# Side-chain chemistry of a minibinder against a Paenibacillus thioesterase domain

A tyrosine, able both to pack against a partner and to hydrogen-bond with it, sits in a helix of the target, a thioesterase domain-containing protein from *Paenibacillus*. Around it lie nonpolar side chains, glycine-bearing loops and scattered charges. A helical minibinder of 79 residues faces this surface, mainly through its second and third helices. Every structure and binding outcome described here is predicted by computation rather than measured.

Target sequence: MKLFCFPYAGGSATVYQKWNKYLAGSVDLCPVELAGRGVRSRIPLYNDFKKMVEDVFINIKPQILEGSYAFYGHSMGARLSFELANRILESGLSGPKFMFMSGCGAPDFEATRRPYHLLPYDEFKEKVAGLGGMPPEILNNDDIFNYYEPIIRSDFKNLETLTFRASYVPLAIDFVLMHGDQDSIPLANVEAWRNYTSRSCRIETFKGGHFFINYHEEQVTEVIKSVLLGYEV

Starting binder sequence: REYYRRRFLRRLRAMNRIEKEFDEEITESERSAVRVFRRILERGNNYSFYLFFFDDYFYALVSELRERRRRRRRRRRRR

Folding the sequences together gives this model.
């Protein structure tokens, strides 16, 4: 089964490269490269979240027509996977069998987001530093940080301007939620994803904060294998 | 440990090759960024934390250096 993987804000497909160590031979890992980063660094960044969803849909469509598949997304990538699943179903195509949504509260709780994308450069850099996903050596070199800054700012803008739709219908897709036990996102916000599926919804908890996926790759990939191989039996 | 050390060594060698190959295209600012990654790789701790930052930046740098070389070749042809 193919697993399409979507990064957090500022991330690229490389976030998931190390997962092949654990998934090769079991799961067909398909990390998705978003515009404006990684190997697509010369393609313009998206103007809004809907354009991100549409670009990804067009790029994966031939592969999702080939058979059963699943989504994995962390933070922004979890929200992207949800919006993408809706876009796929609206086209009359078969949706993913499973959605692994990591480090992300349900859409209901996004209305309280602060407009970080509007901060001046130095305040924005301090905000990124406070999130804990980027080491000081990277933050303190302006050439390296200036590669990331427009990507992170664009991703925040697209998330912060994404409008909540009261018309979301529960999806006929099994949800597997992943949550760091020290993440600042309340567990109740993660649990609210249950209202967005008509099928199973379960929560797997890991040690660590918001970026637990960078430190627990073996445990995360073991849960993924257990779910996907158990389906195919 | 030794698995991640080998991966860091491959990346260090790749950085050295790119700096040599694109000596005319690479800027001093970009050399400074490469030196930061070289120091991080040589220190040999928090390997998994730094690996994807290196890969993201390095792939984007190589892509940009190749495009600068193409633009230089086009300018020569118009003359």
């Amino acid at each position: 089964m193919k697993l399409f993987c979507f990064p957090y804000a500022g991330g690229s497909a490389t976030v998931y490269q190390k997962w092949n160590k654990y998934l090769a031979g079991s799961v067909d890992l398909c990390p998705v490269e978003l515009a404006g980063r990684g190997v697509r660094s010369r393609i313009p960044l998206y103007n809004d979240f809907k354009k991100m969803v549409e670009d990804v849909f067009i790029n994966i469509k031939p592969q999702i027509l080939e058979g059963s598949y699943a989504f994995y997304g962390h933070s922004m990538g979890a929200r992207l996977s949800f919006e993408l699943a809706n876009r796929i179903l609206e086209s009359g195509l078969s949706g993913p069998k499973f959605m692994f949504m990591s480090g992300c509260g349900a859409p209901d709780f996004e209305a309280t987001r602060r407009p970080y994308h509007l901060l001046p450069y130095d305040e924005f850099k301090e905000k990124v530093a406070g999130l804990g996903g980027m080491p000081p050596e990277i933050l303190n070199n302006d050439d390296i940080f200036n590669y990331y800054e427009p990507i992170i700012r664009s991703d925040f803008k697209n998330l912060e301007t994404l409008t909540f739709r009261a018309s979301y219908v529960p999806l006929a897709i099994d949800f597997v939620l992943m949550h760091g036990d020290q993440d600042s996102i309340p567990l109740a916000n993660v649990e609210a994803w249950r209202n967005y599926t008509s099928r199973s919804c379960r929560i797997e908890t890991f040690k660590g904060g918001h970026f637990f996926i960078n430190y627990h790759e073996e445990q995360v990939t073991e849960v993924i294998k257990s779910v996907l191989l158990g389906y195919e039996v | 440990r030794e698995y991640y050390r080998r991966r860091f060594l491959r990346r260090l060698r790749a950085m050295n090759r790119i700096e040599k190959e694109f000596d005319e295209e690479i800027t001093e600012s970009e050399r400074s960024a490469v030196r930061v990654f070289r120091r991080i790789l040589e220190r040999g701790n928090n390997y998994s934390f730094y690996l994807f930052f290196f890969d993201d930046y390095f792939y984007a740098l190589v892509s940009e250096l190749r495009e600068r070389r193409r633009r230089r070749r086009r300018r020569r042809r118009r003359r």

Mutations always refer to the binder. Each variant is built on, and compared with, the best design so far, called the parent.

## 1. Arg43His/Phe53Gln/Ser63Gly

In this binder, Arg43His/Phe53Gln/Ser63Gly is predicted to reduce binding. In the parent, Arg43 on helix 2 forms a salt bridge with target Glu137, while Phe53 on helix 3 lies against target Met134, Pro135, Ile138 and Tyr148. Ser63 contributes little contact. The variant cannot be placed reliably on the target. Losing the charge or putting a polar amide in a nonpolar pocket could each be responsible, and the starting design remains the parent.

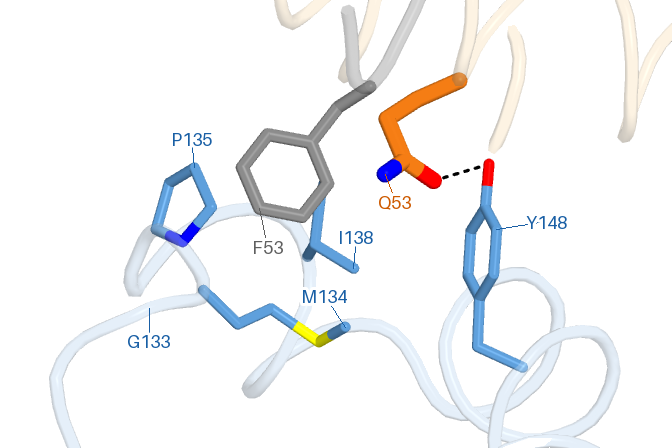
Phe53Gln beside target Met134, Pro135, Ile138 and Tyr148, with the old side chain gray, the new one orange and target residues blue. Dashes in these pictures mark polar contacts in a single prediction; the discussion ignores those that don't recur across predictions.

## 2. Ser32Arg

Judged against the parent, the Ser32Arg variant's predicted hold on the target is much firmer. Ser32, on helix 2, only grazes target Asn141. The longer, positively charged arginine reaches target Asp143, resting against it and forming a salt bridge. Although some helix 3 contacts also shift, this new charge pair is the likeliest source of the gain. Ser32Arg is carried forward.

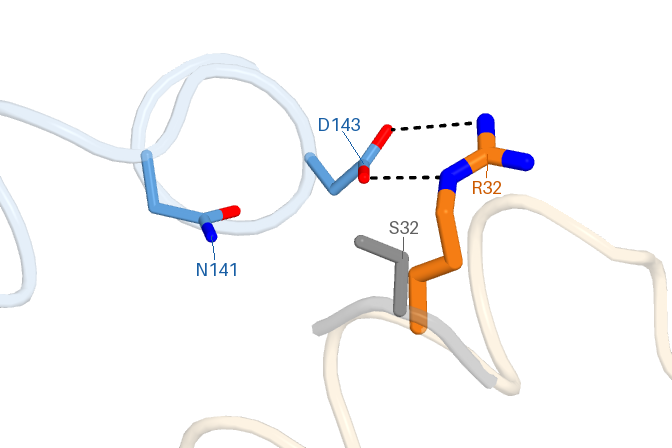
Ser32Arg with target Asn141 and Asp143.

## 3. Phe52Thr/Phe53Val/Ala60Tyr

The Phe52Thr/Phe53Val/Ala60Tyr variant shows essentially unchanged binding in the prediction. On helix 3, Thr52 still touches target Thr14 and Val15, and Val53 retains target Ile138 and Tyr148 but loses Met134 and Pro135. Tyr60 meets target Tyr147, as alanine does. The binder's Arg32 also loses its salt bridge, so the contacts do not readily explain the neutral result. The parent is kept.

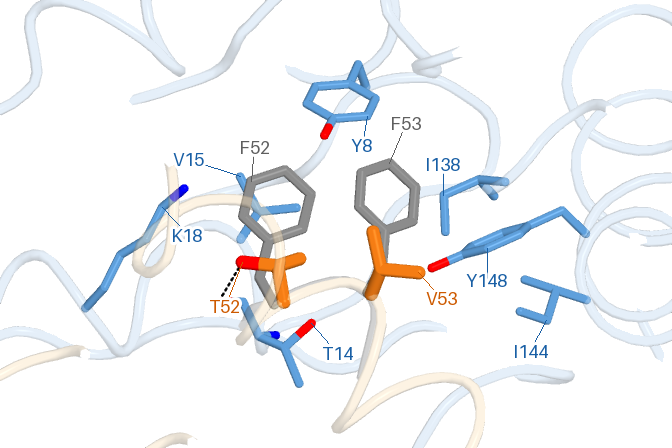
Phe52Thr and Phe53Val with target Thr14, Val15, Ile138 and Tyr148.

## 4. Ser48Lys

In this binder, Ser48Lys is not expected to alter binding appreciably. Ser48, at the start of helix 3, touches and hydrogen-bonds to target Lys18. Lysine makes a backbone hydrogen bond there and adds a salt bridge to target Glu217, but gives up the packing. The exchange appears to be an even one, and the serine stays.

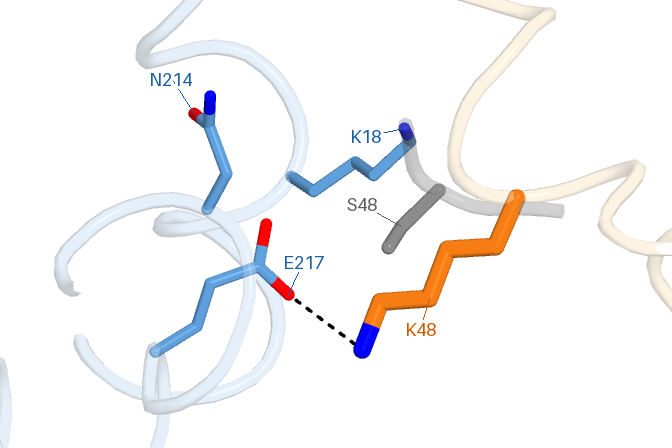
Ser48Lys with target Lys18, Asn214 and Glu217.

## 5. Phe53Gly

Relative to the parent, the Phe53Gly variant's computed hold on the target is far looser. Glycine removes the whole side chain from the pocket lined by target Met134, Pro135, Ile138 and Tyr148, and no dependable binding arrangement emerges. Since the valine-containing variant is tolerated, the likely problem is the complete loss of nonpolar bulk, perhaps compounded by glycine's tendency to destabilize helices. The mutation is discarded.

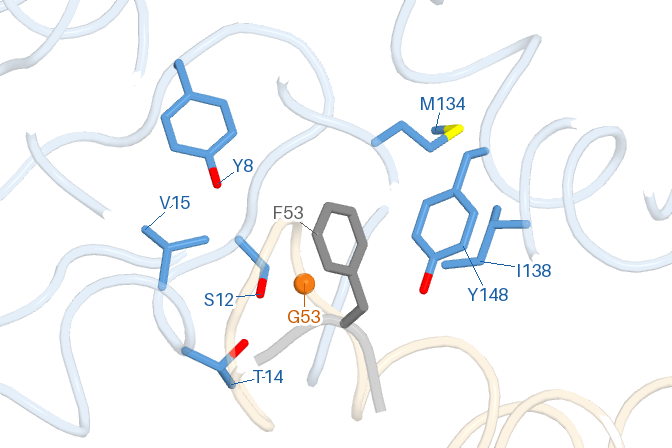
Phe53Gly with target residues including Met134, Ile138 and Tyr148.

## 6. Phe53Tyr

The Phe53Tyr variant shows improved predicted binding to the target. Tyrosine preserves the ring's packing in the same pocket and the backbone hydrogen bond to target Tyr148. It adds hydrogen bonds to target Tyr8 and the backbone of target Gly133, suggesting that this nonpolar pocket has a polar edge suited to a hydroxyl. The binder's Tyr47 and Phe49 also settle against target Tyr215. This variant becomes the parent.

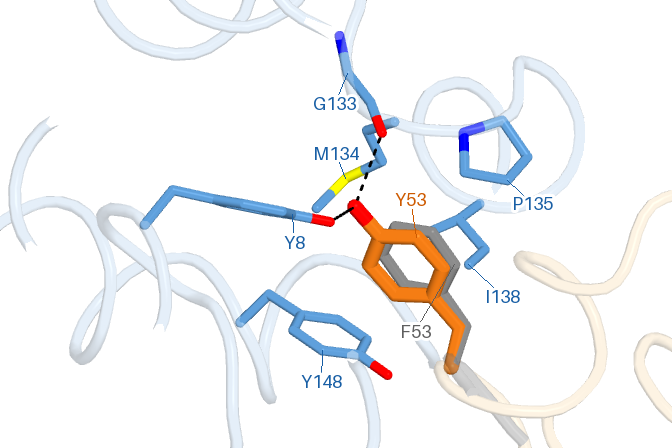
Phe53Tyr with target Tyr8, Gly133, Met134, Pro135, Ile138 and Tyr148.

## 7. Ile40Met

In this binder, Ile40Met leaves modelled binding about the same. Ile40, on helix 2, rests against target Glu137, and methionine does likewise. The longer, more flexible side chain finds no new partner, which probably explains the lack of effect. Isoleucine is retained.

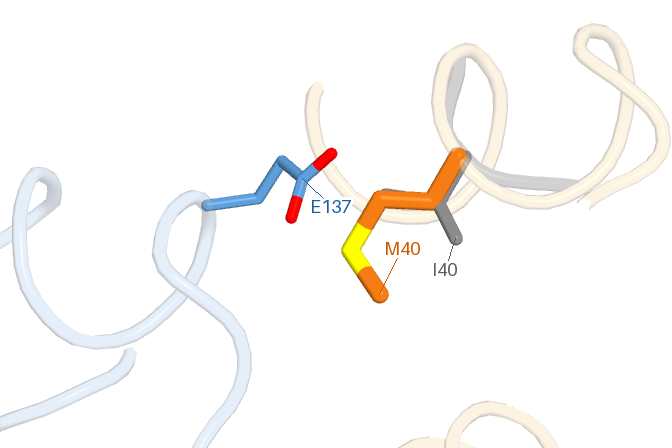
Ile40Met with target Glu137.

## 8. Arg11Leu/Ala60Phe/Glu67Gln

Compared with the parent, the Arg11Leu/Ala60Phe/Glu67Gln variant's hold is predicted to be much looser. Position 11, on helix 1, loses its marginal contact with target Gln17, and Phe60 meets target Tyr147 just as alanine does. Gln67, on helix 3, still touches target Arg42 but lacks the charge for glutamate's salt bridge. That loss is a plausible cause, especially as the earlier variant with a ring at position 60 is tolerated, but no mutation is isolated. None is kept.

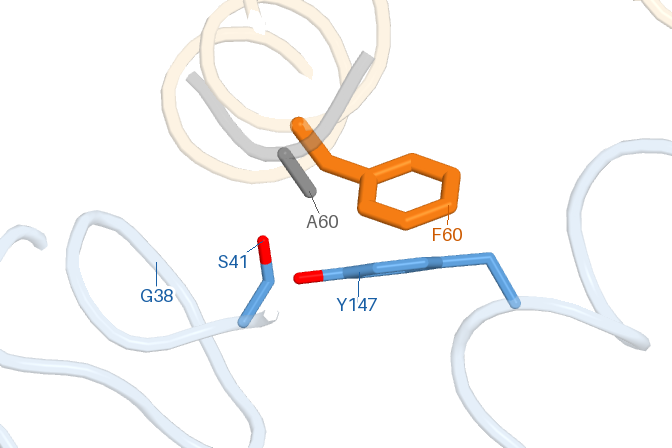
Ala60Phe with target Gly38, Ser41 and Tyr147.

## 9. Ala33Ile/Val36Gly/Glu64Asp

The Ala33Ile/Val36Gly/Glu64Asp variant shows stronger binding in the model. On helix 2, Ile33 extends alanine's contact with target Asp143 to include Ile144, while Gly36 largely relinquishes valine's contacts with target Asn141 and Ile144. On helix 3, the shorter Asp64 loses the salt bridge to target Arg42. Moving bulk from position 36 to 33 may seat helix 2 better, since the binder's Ile40 now reaches target Ile138. The credit cannot be divided, and all three mutations pass into the new parent.

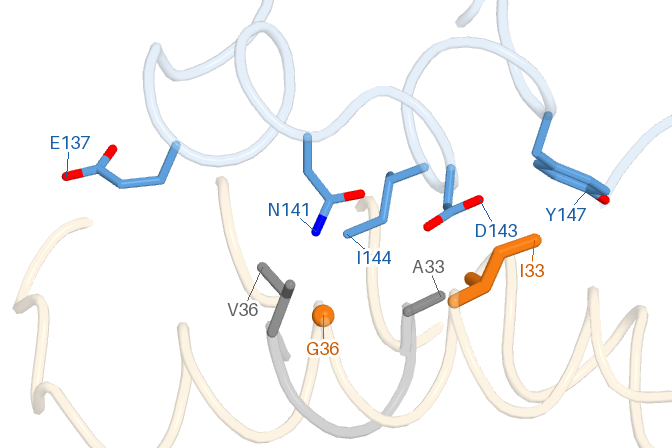
Ala33Ile and Val36Gly with target Asn141, Asp143 and Ile144.

## 10. Ile40Met

In this updated binder, Ile40Met again makes no appreciable difference to predicted binding. Both side chains now touch target Glu137 and Ile138. The binder's Tyr53 recovers its hydrogen bond to target Tyr8, which is absent in this parent, without evident benefit. Position 40 seems to accept either nonpolar shape, and the parent stands.

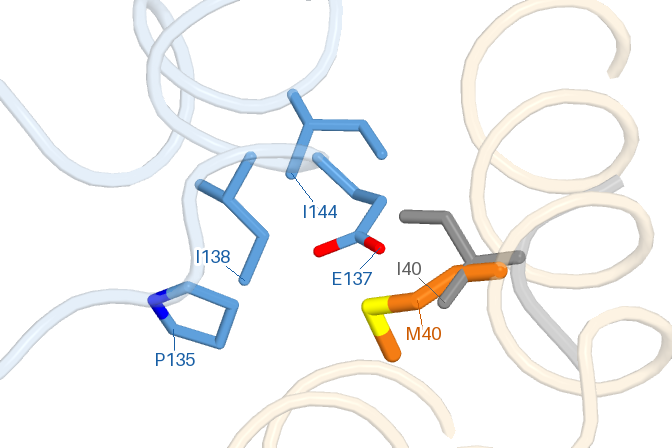
Ile40Met with target Pro135, Glu137, Ile138 and Ile144.

## 11. Tyr50Phe/Leu51Phe/Asp56Ser/Tyr59Phe

Judged against the parent, the Tyr50Phe/Leu51Phe/Asp56Ser/Tyr59Phe variant's expected hold is firmer. All four positions lie on helix 3. Phe50 stays against target Pro135 and Ile138 but gives up tyrosine's contact and hydrogen bond with Glu137. Position 51 still only brushes target Gln17, and Phe59 preserves the packing on target Thr14, Gly38 and Val39.

Asp56 hydrogen-bonds to target Ser12, Tyr148 and the Gly38 backbone, but lies near the like charge of target Glu33. Serine keeps the Ser12 bond and removes that charge. Relief of repulsion may outweigh the lost hydrogen bonds, although this mutation is not tested alone. All four are carried forward.

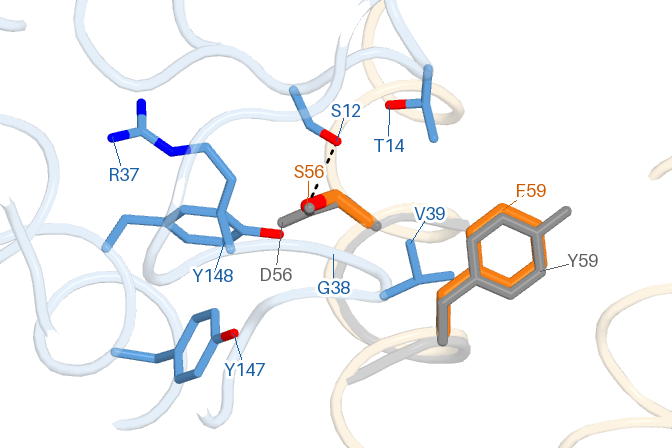
Asp56Ser and Tyr59Phe with target Ser12, Thr14, Gly38, Val39 and Tyr148.

## 12. Ile33Lys/Tyr47Phe/Asp55Ile/Ser63Arg

The Ile33Lys/Tyr47Phe/Asp55Ile/Ser63Arg variant shows greatly reduced binding in the prediction. Lys33 keeps contact with target Asp143 and reaches Tyr147, but forms no salt bridge. In the loop before helix 3, Phe47 loses tyrosine's contact with target Pro136, and Ile55 forfeits aspartate's hydrogen bond to target Gln17.

Unlike the scarcely engaged serine, Arg63 bonds to the backbone of target Val39, but it brings a positive charge close to target Arg42. The binder's Ser56 and Phe59 lose contacts too, suggesting that helix 3 is disturbed, possibly by this repulsion. The parent is retained.

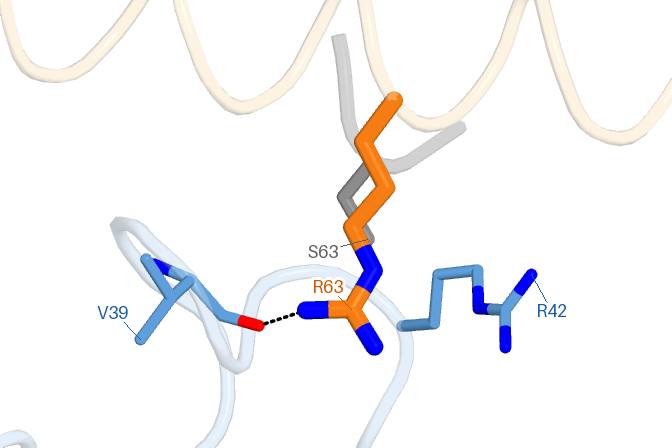
Ser63Arg with target Val39 and Arg42.

## 13. Ile33Tyr/Tyr47Met/Phe52Ile/Phe59Ser

In this binder, Ile33Tyr/Tyr47Met/Phe52Ile/Phe59Ser is predicted to reduce binding sharply. The parent's Ile33 and Tyr47 touch target Asp143 and Pro136, respectively, while Phe52 and Phe59 both lie against target Thr14 and its neighbors. The variant has no trustworthy modelled position on the target. Removing both rings around Thr14 may strip away too much packing, though the other mutations could contribute. It is set aside.

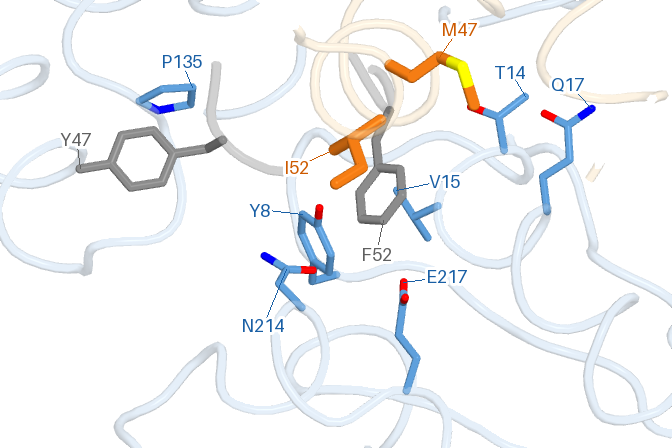
Phe52Ile and Tyr47Met with target Thr14, Val15, Gln17 and Pro135.

## 14. Tyr3Leu

Set against the parent, the Tyr3Leu variant's modelled hold is neither firmer nor looser. Tyr3, on helix 1, only skims target Lys21, and leucine makes no persistent contact. The position appears too peripheral to matter much, and tyrosine remains.

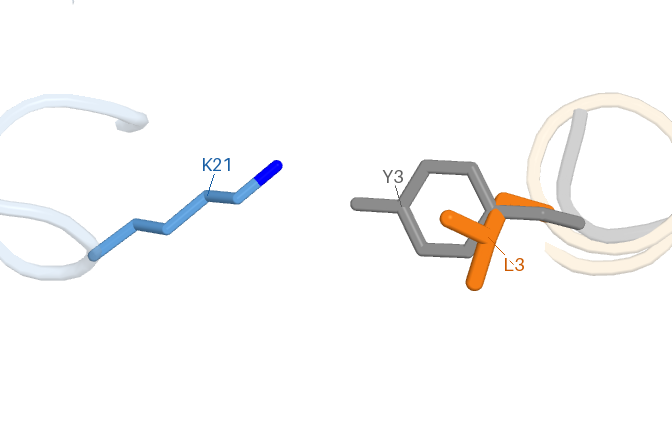
Tyr3Leu with target Lys21.

## 15. Asp55Ser

The Asp55Ser variant shows little change in computed binding. Serine maintains the helix 3 contact with target Thr14 but loses the hydrogen bond to target Gln17. Helix 1 gains contacts with target Lys18 and Glu217, while the binder's Tyr47 and Phe49 lose some of theirs. The Gln17 bond thus appears dispensable, or is compensated by these shifts. The parent is unchanged.

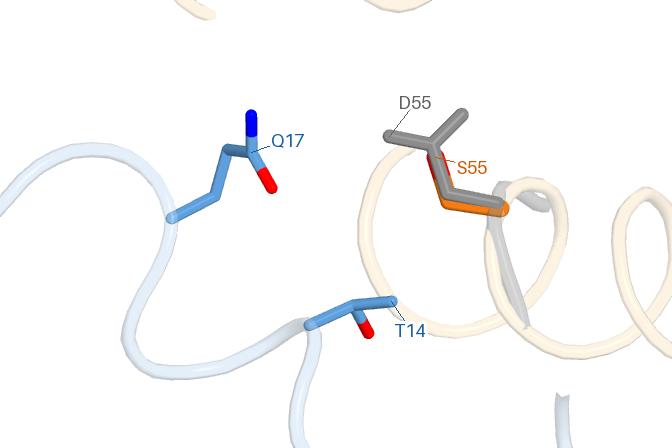
Asp55Ser with target Thr14 and Gln17.

## 16. Phe37Trp/Ile40Val/Phe49Ala/Phe52Trp

In this binder, Phe37Trp/Ile40Val/Phe49Ala/Phe52Trp is expected to weaken binding. On helix 2, Trp37 adds target Ile138 to its Ile144 contact, and Val40 stays against target Glu137. On helix 3, Trp52 reaches target Gly11 and hydrogen-bonds to target Tyr8. However, Phe49 spans target Gly133, Met134, Pro135, Asn214 and Tyr215, whereas alanine retains only Pro135. The binder's Tyr53 also loses its bond to target Gly133. These losses may outweigh what the tryptophans add, and the variant is not adopted.

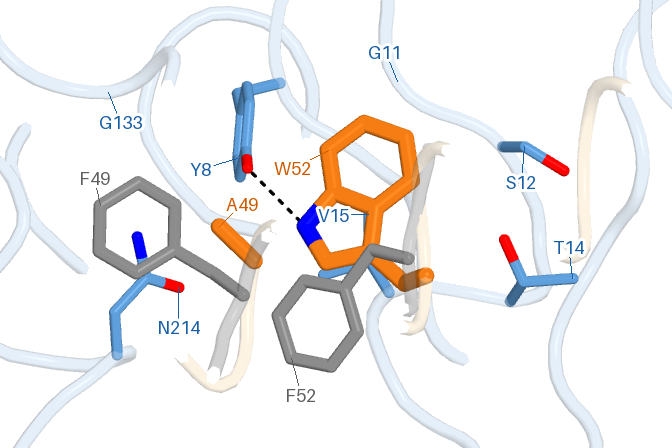
Phe52Trp and Phe49Ala with target Tyr8, Gly11, Thr14, Val15, Gly133 and Asn214.

## 17. Ile33Trp/Tyr47Phe/Phe51Met/Tyr57Arg

Judged against the parent, the Ile33Trp/Tyr47Phe/Phe51Met/Tyr57Arg variant's predicted hold is far looser. The mutations replace Ile33 beside target Asp143, Tyr47 on target Pro136, Phe51 at the fringe of target Gln17, and Tyr57 against target Tyr147. Its placement is too uncertain to assign new contacts. Crowding at position 33 or exchanging the ring at 57 for a charge could contribute, but the cause is unresolved. The parent is kept.

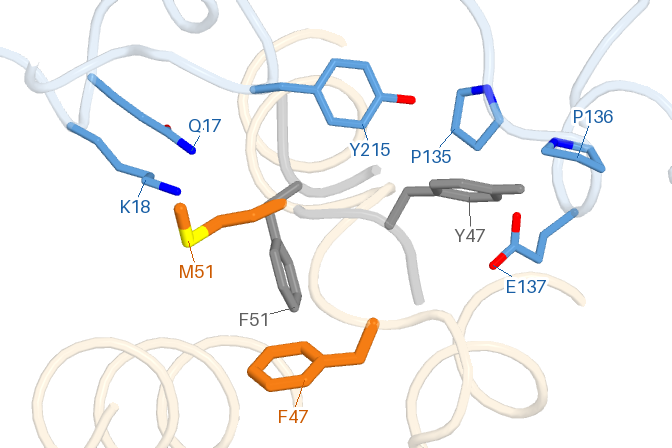
Tyr47Phe and Phe51Met, with the variant laid onto the parent's pose, near target Gln17, Lys18, Pro136 and Tyr215.

## The resulting design and the preferences of the site

The best design overall is variant 11, which carries Ser32Arg/Ala33Ile/Val36Gly/Tyr50Phe/Leu51Phe/Phe53Tyr/Asp56Ser/Tyr59Phe/Glu64Asp. It is predicted to bind far better than the starting design, through a confidently modelled interface.

Final binder sequence: REYYRRRFLRRLRAMNRIEKEFDEEITESERRIVRGFRRILERGNNYSFFFFYFDSYFFALVSDLRERRRRRRRRRRRR

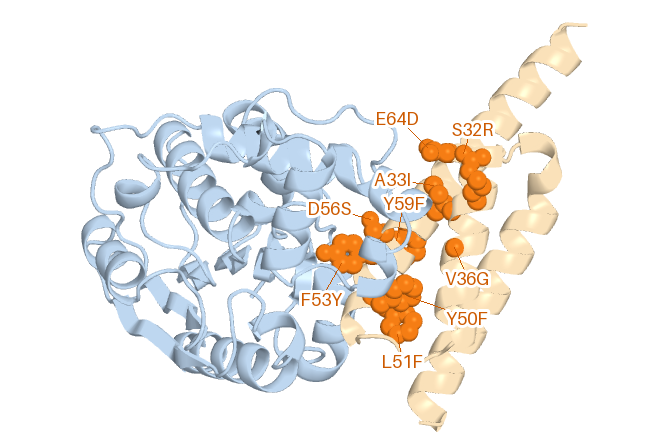
The final complex, with the target pale blue, the binder pale orange and side chains that differ from the start shown as orange spheres.

The predictions most clearly favor two features, each supported by a single mutation: arginine at binder position 32, paired with target Asp143, and tyrosine at 53, filling the pocket beside target Tyr148 and bonding to the Gly133 backbone.

Less directly, they favor aromatic side chains at binder positions 49 and 50 around target Pro135, at 52 and 59 around target Thr14, and at 57 against target Tyr147. The best design also has a small, neutral hydrogen-bonding residue at 56, facing target Ser12, and an acid at 67, opposite target Arg42. Binder positions 3, 40, 48 and 55 tolerate the single mutations tried.

The predictions argue against emptying the pocket at binder position 53 and, more tentatively, against shrinking 49, placing a positive charge near target Arg42 or placing a negative one near target Glu33. Every variant that replaces Ile33 also replaces Tyr47 and fares much worse, so the predictions favor keeping both binder residues without establishing which, if either, is essential.